The target was a DUF3846 domain-containing protein from Clostridium.

Target sequence: MNVIVVKTNDTYQIVNINNDYRELQNIVGGLIEPVHPTIAYQTEMLLPGTLFIVDEEGLLKEKALNKFGTVLYNGNALNYYPIVGDLILIAETIHMEDFRGLTDEEIDQFKVRLKAFGIKEVSTDGKED

Starting nanobody (VHH) sequence, numbered sequentially along the chain: QLQLQESGPGLVKPSETLSLTCTVSGGSISNQLSLWGWIRQPPGKGLEWIGHILVFVHTVYEPSLENRVTISVDTSKNQFSLKLSSVTAADTAVYYCARLGVTLTVDHRGQGTLVTVSS

Co-folded model of the target and the binder:
């Protein structure tokens, strides 16, 4: 499944992974926390049926600020409640029972938003491992 | 209800700095997930995006202008500004301030102001 990883250095990658929570944990570097910020849906920063995932203990581990995640969570108030560490843009199935990958259309729509925030795509060198 | 109005000099000499201000009324520039930007239309050409700001977060500029452009905000006056340094005749255009959606579509803009770069 395809997901978008948004890093704390103002870059993002499109990554293909198995639908396995352990691959999500490896990306965020800890236990996963799914986040559904109301303001991000109201402002259309998140697409319907999508969310972001972060490390549940990222603040305790003193991870770096993720500007994109913090804006999604708080809007313009970056200092209100920080979102930290690398984050995963991903989707949920109907009834929110399971995760699913992003569609090509969802990825294209997120690319526009990421570009508007000055977050640059970095490739995985155009190769799979 | 949201209104944007450009102000600034209509004539700028070559090598000097173009400076414009956008005054926003009918809404706050600081309490929304909105992008506030500048676009221009050179004579006989289409619209060109210059850059935008998400207030307190980030500023993004057109790469070809990045070295000459500054966008700033004054939240106490509900205004944002454009400075474009080292202007040439190629910078002559109608300049618009705008509110952009998260997809960079123009959802509101001012009436525009002509800036002429001339000796």
């Amino acid at each position: 499944m395809n997901v978008i990883v948004v890093k704390t250095n103002d870059t993002y990658q499109i990554v293909n992974i198995n639908n396995d929570y352990r691959e999500l944990q490896n990306i965020v570097g800890g236990l996963i926390e799914p986040v559904h910020p109301t303001i991000a849906y109201q402002t259309e920063m998140l697409l319907p049926g999508t969310l972001f995932i972060v490390d549940e203990e990222g603040l305790l581990k003193e991870k770096a600020l993720n500007k994109f995640g913090t804006v999604l969570y708080n809007g313009n108030a970056l200092n209100y409640y920080p979102i930290v560490g690398d984050l995963i843009l991903i989707a949920e199935t109907i009834h929110m029972e399971d995760f699913r990958g992003l569609t090509d259309e969802e990825i294209d729509q997120f690319k526009v938003r990421l570009k508007a925030f000055g977050i640059k795509e970095v490739s995985t060198d155009g190769k799979e491992d | 209800q949201l209104q944007l109005q450009e102000s600034g000099p209509g004539l700028v000499k070559p090598s000097e700095t173009l400076s414009l201000t956008c005054t926003v009324s009918g809404g706050s520039i600081s309490n929304q997930l909105s992008l506030w930007g500048w676009i221009r239309q050179p004579p006989g050409k289409g619209l060109e995006w210059i850059g935008h700001i998400l207030v307190f977060v980030h500023t993004v500029y057109e790469p070809s202008l990045e070295n000459r452009v500054t966008i700033s905000v004054d939240t106490s006056k509900n205004q944002f500004s454009l400075k474009l340094s080292s202007v040439t005749a190629a910078d002559t255009a109608v300049y618009y301030c705008a509110r952009l959606g998260v997809t960079l579509t123009v959802d509101h803009r001012g009436q525009g102001t002509l800036v002429t770069v001339s000796s």

All structures and binding effects described here were computed from models of the complex and its interface, and none was measured.

## Design 1: N31F

The starting nanobody served as the first template. N31F placed an aromatic ring in CDR1, where Asn31 had only grazed target Asn76. The predicted effect was positive, and this design became the template. Phe31 made no consistent target contact, but binder His58 now packed against target Phe117, and binder Val102 against target Glu44. The benefit may have been indirect, through the way the loops sat.

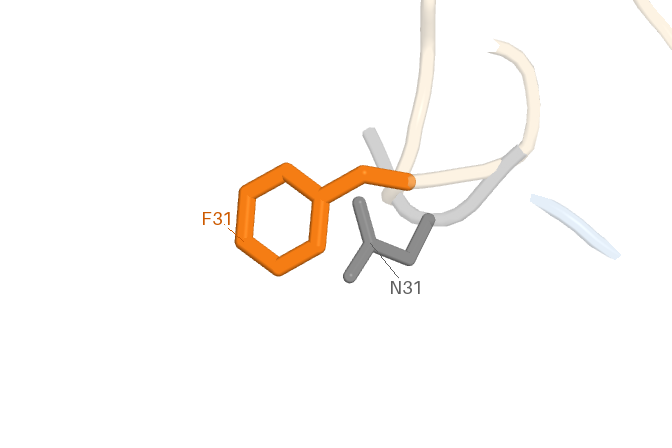
N31F, with the old side chain gray and the new one orange; target residues, blue in close-ups, are too distant to be drawn here. In every panel, a dashed line is a polar contact in that particular model; the text counts only contacts that most of the models share.

## Design 2: Q32G

Q32G removed a CDR1 side chain that brushed target Thr43, Gly75 and Asn76. Computed binding went down, so Gln32 stayed. The Gly32 backbone formed a hydrogen bond to target Asn76, but both packing contacts gained with N31F disappeared. Glycine may have left the loop too flexible.

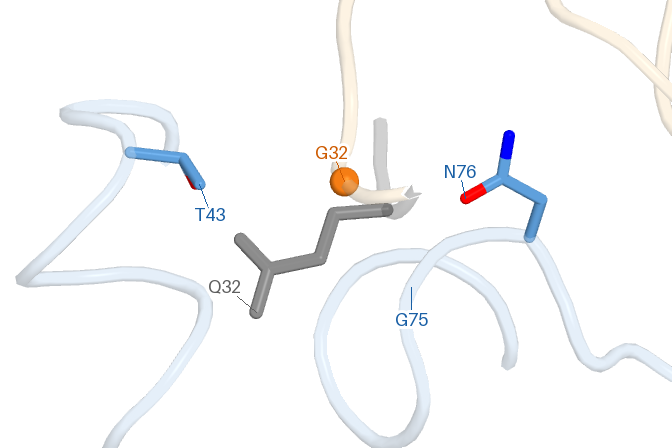
Q32G beside target Thr43, Gly75 and Asn76.

## Design 3: V102Q

In CDR3, Val102 lay against target Glu44, Met45 and Arg113, and V102Q made it longer and polar. Predicted binding was much weaker, and the mutation was dropped. The model could not place this design reliably, leaving its contacts unknown. A flexible amide was probably a poor substitute for a compact hydrophobic group next to methionine.

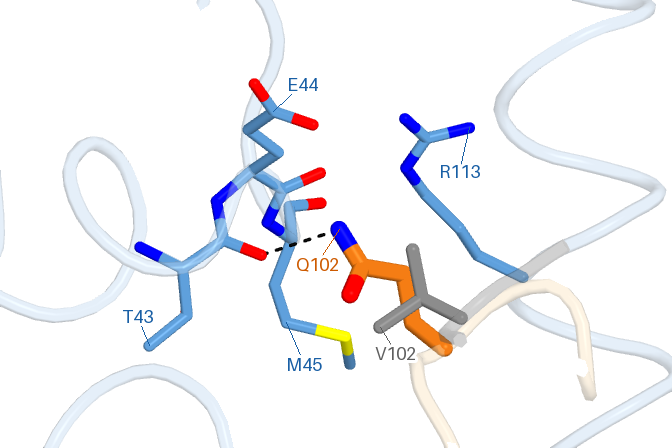
V102Q with target Thr43, Glu44, Met45 and Arg113.

## Design 4: L35F

L35F enlarged a CDR1 residue that only just reached target Ala116. Computed binding went up, and Phe35 joined Phe31 in the template. The ring packed against Ala116, probably filling space that leucine had left beside this small helix residue. Elsewhere, binder His58 gained a hydrogen bond to target Lys67, while binder Val57 lost its packing with target Phe117.

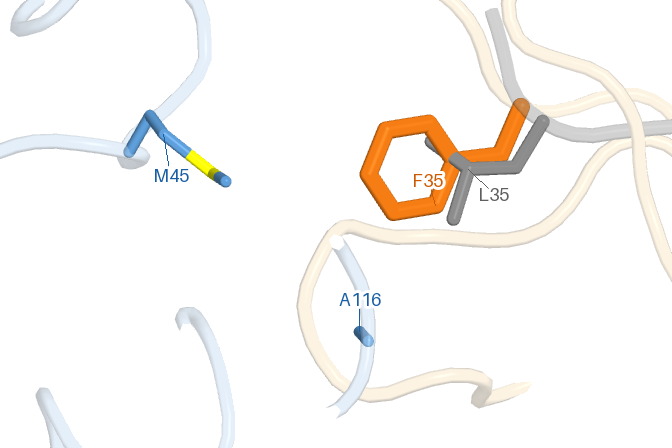
L35F near target Met45 and Ala116.

## Design 5: F56G

Phe56 in CDR2 had marginal contact with target Asn76 and Leu78, and F56G deleted its side chain. The predicted effect was negative, leaving the template unchanged. Gly56 still skimmed the same residues, but binder His58 lost its bond to target Lys67. The ring may have done more to shape CDR2 than to grip the target.

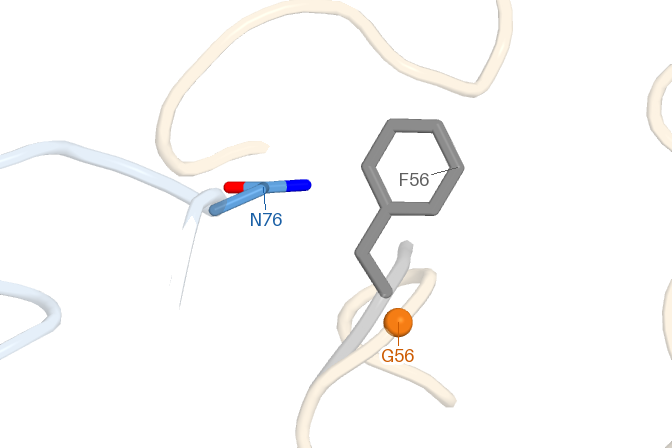
F56G next to target Asn76.

## Design 6: V102F

V102F put a large ring in place of the CDR3 valine, which in this template rested on target Met45. Computed binding went down sharply, and Val102 was kept. Phe102 reached target Thr43 as well as Met45, but hydrogen bonds were lost from the binder's Val55 backbone to target Asn76 and from binder His58 to target Lys67. Together with V102Q, this suggested that the site had little room for a larger side chain, polar or not.

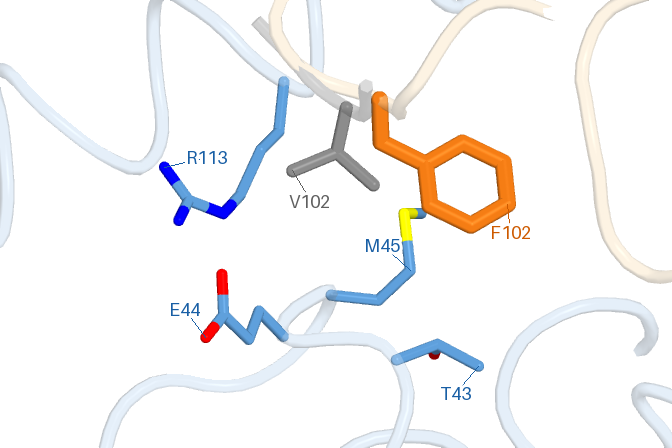
V102F among target Thr43, Glu44, Met45 and Arg113.

## Design 7: H52Y

His52 in CDR2 packed against target Ala116 and hydrogen-bonded to its backbone. H52Y substituted a longer aromatic side chain. Predicted binding was far weaker, so the template retained histidine. Tyr52 kept the hydrogen bond without the packing. Binder His58 also lost its bonds to target Lys67 and the Phe117 backbone, and binder Val60 came off target Gly118. Making the same bond with a longer side chain probably displaced CDR2.

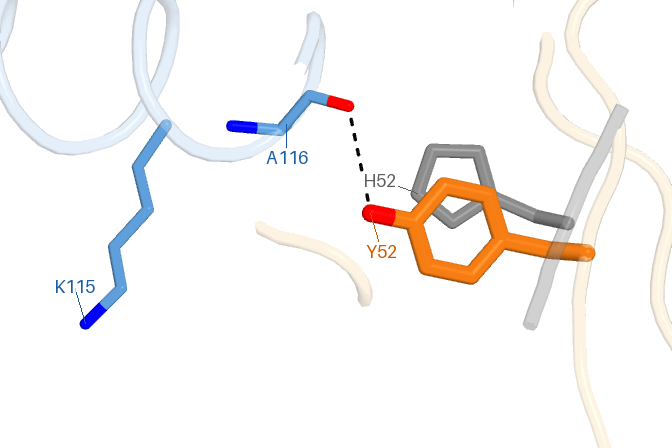
H52Y beside target Lys115 and Ala116.

## Design 8: L33F

L33F added bulk to CDR1 where Leu33 nestled against target Thr43, Met45 and Val71. The predicted effect was negative, and the mutation was not carried forward. Phe33 kept those partners, reached target Ile39 and Gly75, and made a backbone hydrogen bond to target Asn76. However, binder Val55 lost its bond to Asn76, and binder His58 lost its bond to target Lys67 and its packing with Phe117. The extra CDR1 contact seemed to come at the expense of CDR2.

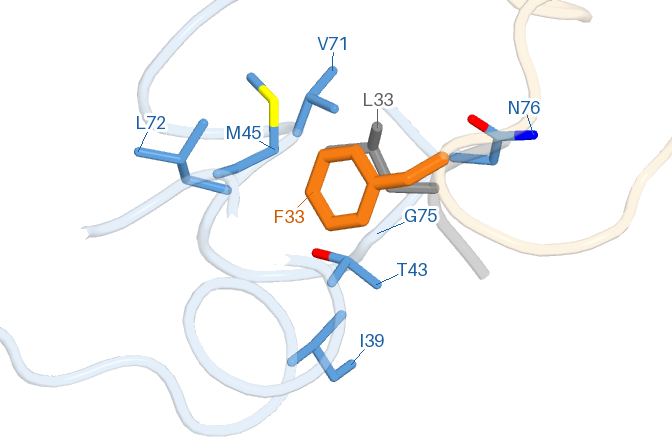
L33F with target residues including Ile39, Thr43, Met45, Val71, Gly75 and Asn76.

## Design 9: T103Y

Thr103 in CDR3 sat against Val112 on a target helix, and T103Y replaced it with a bulky aromatic. Computed binding went down steeply, so Thr103 remained. The modelled arrangement was too uncertain to assign contacts. Tyrosine may simply have been too large to fit against the helix.

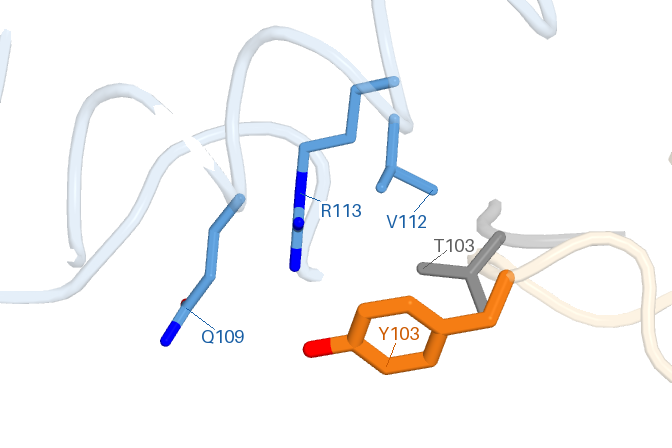
T103Y near target Gln109, Val112 and Arg113.

## Design 10: F56K

F56K introduced a flexible, positively charged side chain where the CDR2 ring skimmed target Asn76 and Leu78. Predicted binding was weaker, and the template stood. Lys56 grazed only Asn76. Binder Val57 gained packing with target Phe117, but binder His58 lost its hold on both Phe117 and Lys67. As with glycine, removing the ring appeared to unsettle the nearby loop.

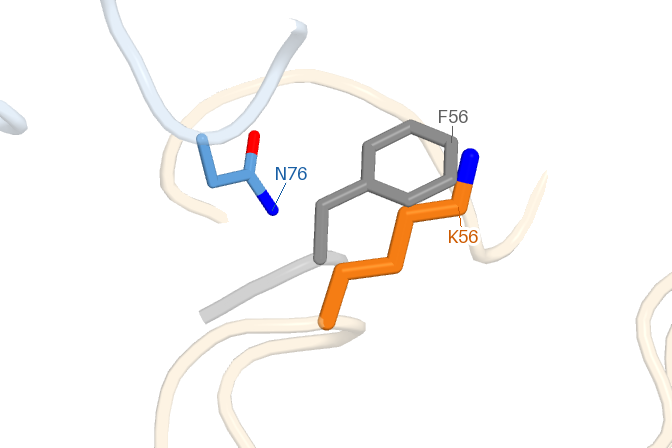
F56K alongside target Asn76.

## Design 11: H58R

His58 in CDR2 hydrogen-bonded to target Lys67 and the Phe117 backbone, and also packed against Phe117. H58R made this side chain longer and positively charged. Computed binding was essentially unchanged, and the template kept histidine. Arg58 preserved the packing and formed a salt bridge with target Asp10, while the binder's Ser30 backbone gained a bond to target Asn76. These gains were probably offset by losing the histidine's hydrogen bonds and bringing a like charge close to Lys67.

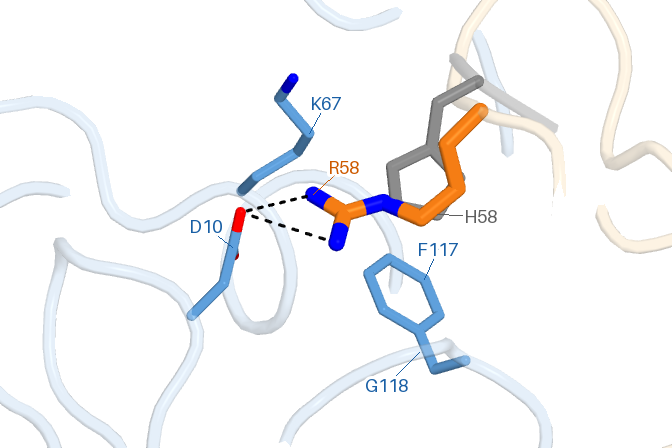
H58R with target Asp10, Lys67, Phe117 and Gly118.

## Design 12: Q32L

Q32L made a CDR1 position hydrophobic. In this template, the Gln32 backbone was hydrogen-bonded to target Asn76. The mutation had a negative predicted effect and was set aside. Leu32 only brushed Asn76, and although binder Leu54 gained packing with target Val71, binder His58 lost its bond to target Lys67. Since glycine had also fared worse, glutamine may have supported a loop shape that neither substitute reproduced.

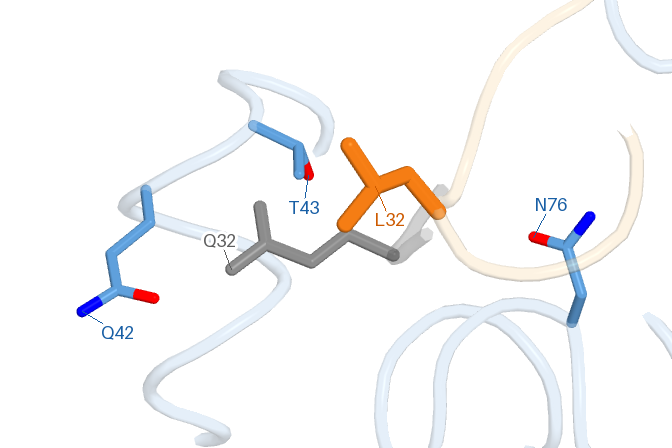
Q32L beside target Gln42, Thr43 and Asn76.

## Design 13: L104D

Leu104 in CDR3 leaned on target Ala116, and L104D exchanged it for a short acidic residue. The predicted effect was strongly negative, so leucine was retained. No dependable binding geometry emerged. A carboxylate is costly to strip of water, and the alanine's methyl group would probably have offered nothing in return.

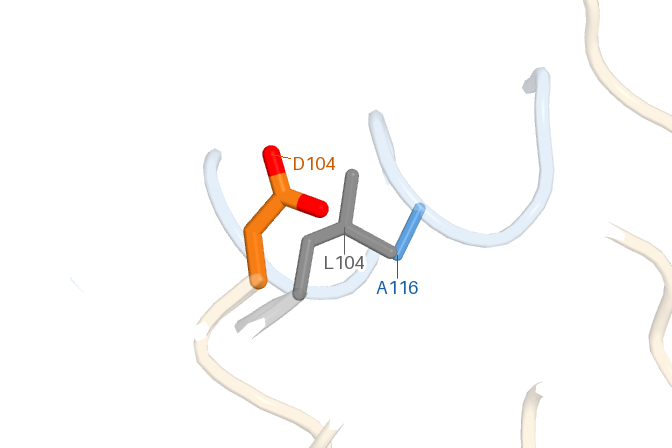
L104D next to target Ala116.

## Design 14: L54I

L54I moved the branch point of a CDR2 side chain that packed against target Phe117. Predicted binding was stronger, and Ile54 entered the template alongside Phe31 and Phe35. Ile54 kept the Phe117 contact, while target Asn76 took a backbone hydrogen bond from binder Ser30 in place of binder Val55. These contacts did not clearly explain the gain, though isoleucine may have fitted the ring more snugly.

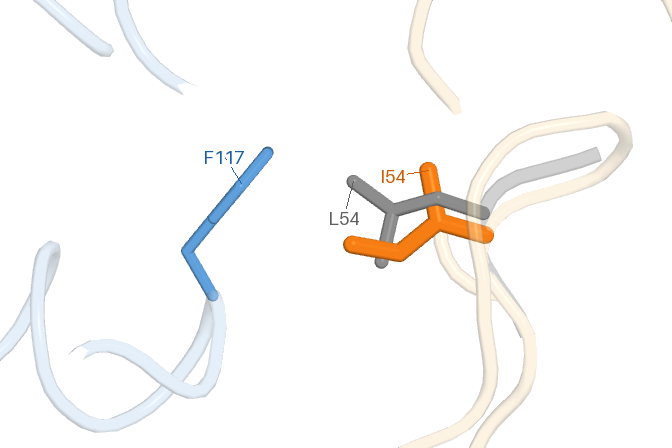
L54I with target Phe117.

## Design 15: F56I

F56I put a branched aliphatic residue in place of the CDR2 ring, which still made only glancing contact with target Asn76 and Leu78. Computed binding went down a long way, and Phe56 stayed. Ile56 packed against target Val71, Asn76, Leu78 and Tyr80, but the CDR1 bonds to Asn76 were rearranged, binder Val57 came off Asn76, and binder His58 lost its bond to target Lys67. As with glycine and lysine, the loop may have needed the ring to sit well, and added local contact did not compensate.

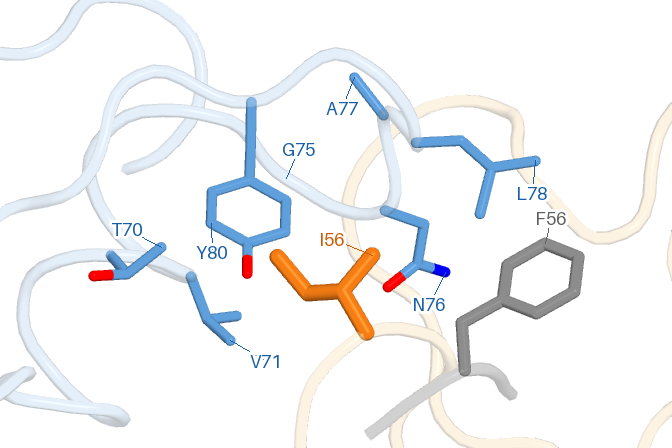
F56I among target residues including Val71, Asn76, Leu78 and Tyr80.

## Design 16: I54T

Ile54 in CDR2 rested on target Phe117. I54T kept the branching but made the side chain smaller and polar. Predicted binding was much weaker, and the mutation was discarded. Thr54 lost the Phe117 contact and merely grazed target Asn76, while binder Val57 no longer packed against target Lys67 or Val71. Branching alone was apparently insufficient without the hydrophobic bulk that leucine and isoleucine share.

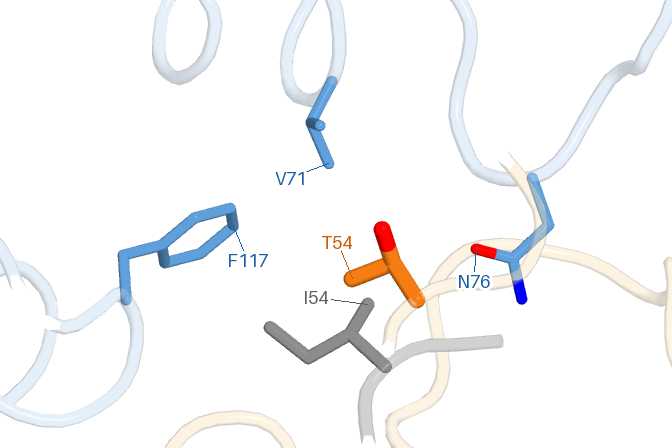
I54T near target Val71, Asn76 and Phe117.

## Final design

Design 14, carrying N31F, L35F and L54I, ranked highest. Its predicted binding was far stronger than that of the starting nanobody, and its interface was modelled with moderate confidence.

Final sequence: QLQLQESGPGLVKPSETLSLTCTVSGGSISFQLSFWGWIRQPPGKGLEWIGHIIVFVHTVYEPSLENRVTISVDTSKNQFSLKLSSVTAADTAVYYCARLGVTLTVDHRGQGTLVTVSS

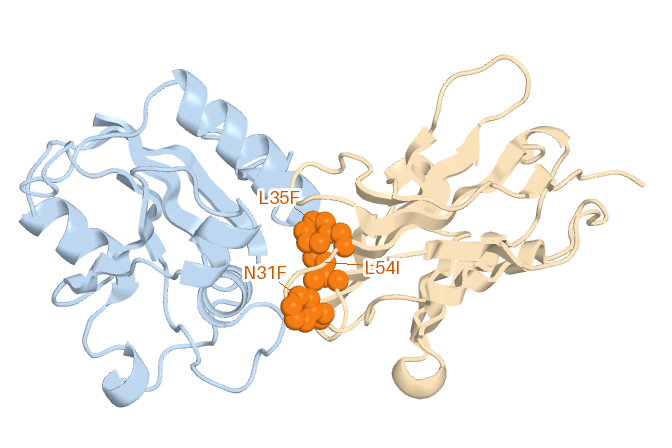
The whole final complex, with the target pale blue, the binder pale orange and the side chains that differ from the start as orange spheres.

## What the predictions favored

The predictions favored close, mostly hydrophobic packing around target Ala116 and Phe117. On the binder, this meant an aromatic Phe35 and a nonpolar Leu104 against Ala116, His52 both packing and hydrogen-bonding there, and an aliphatic residue at position 54 against Phe117, preferably isoleucine. Binder His58 bridged target Lys67 and Phe117, with arginine a comparable alternative, and binder Val60 covered target Gly118.

Elsewhere, modestly sized side chains were preferred: binder Leu33 on target Thr43, Met45 and Val71, binder Val102 on target Glu44 and Met45, and binder Thr103 on target Val112 and Arg113. Target Asn76 was held by binder Val57 and the backbones of Ser30 and Gln32, with glutamine favored over glycine or leucine. Phenylalanine was preferred at binder positions 31 and 56 despite little direct contact.

The models argued against enlarging binder positions 33, 52, 102 or 103, putting polar or charged groups at 54 or 104, and removing the ring at 56. Extra contact at a mutated residue was a poor guide to predicted binding when it cost hydrogen bonds elsewhere, particularly those made by CDR2.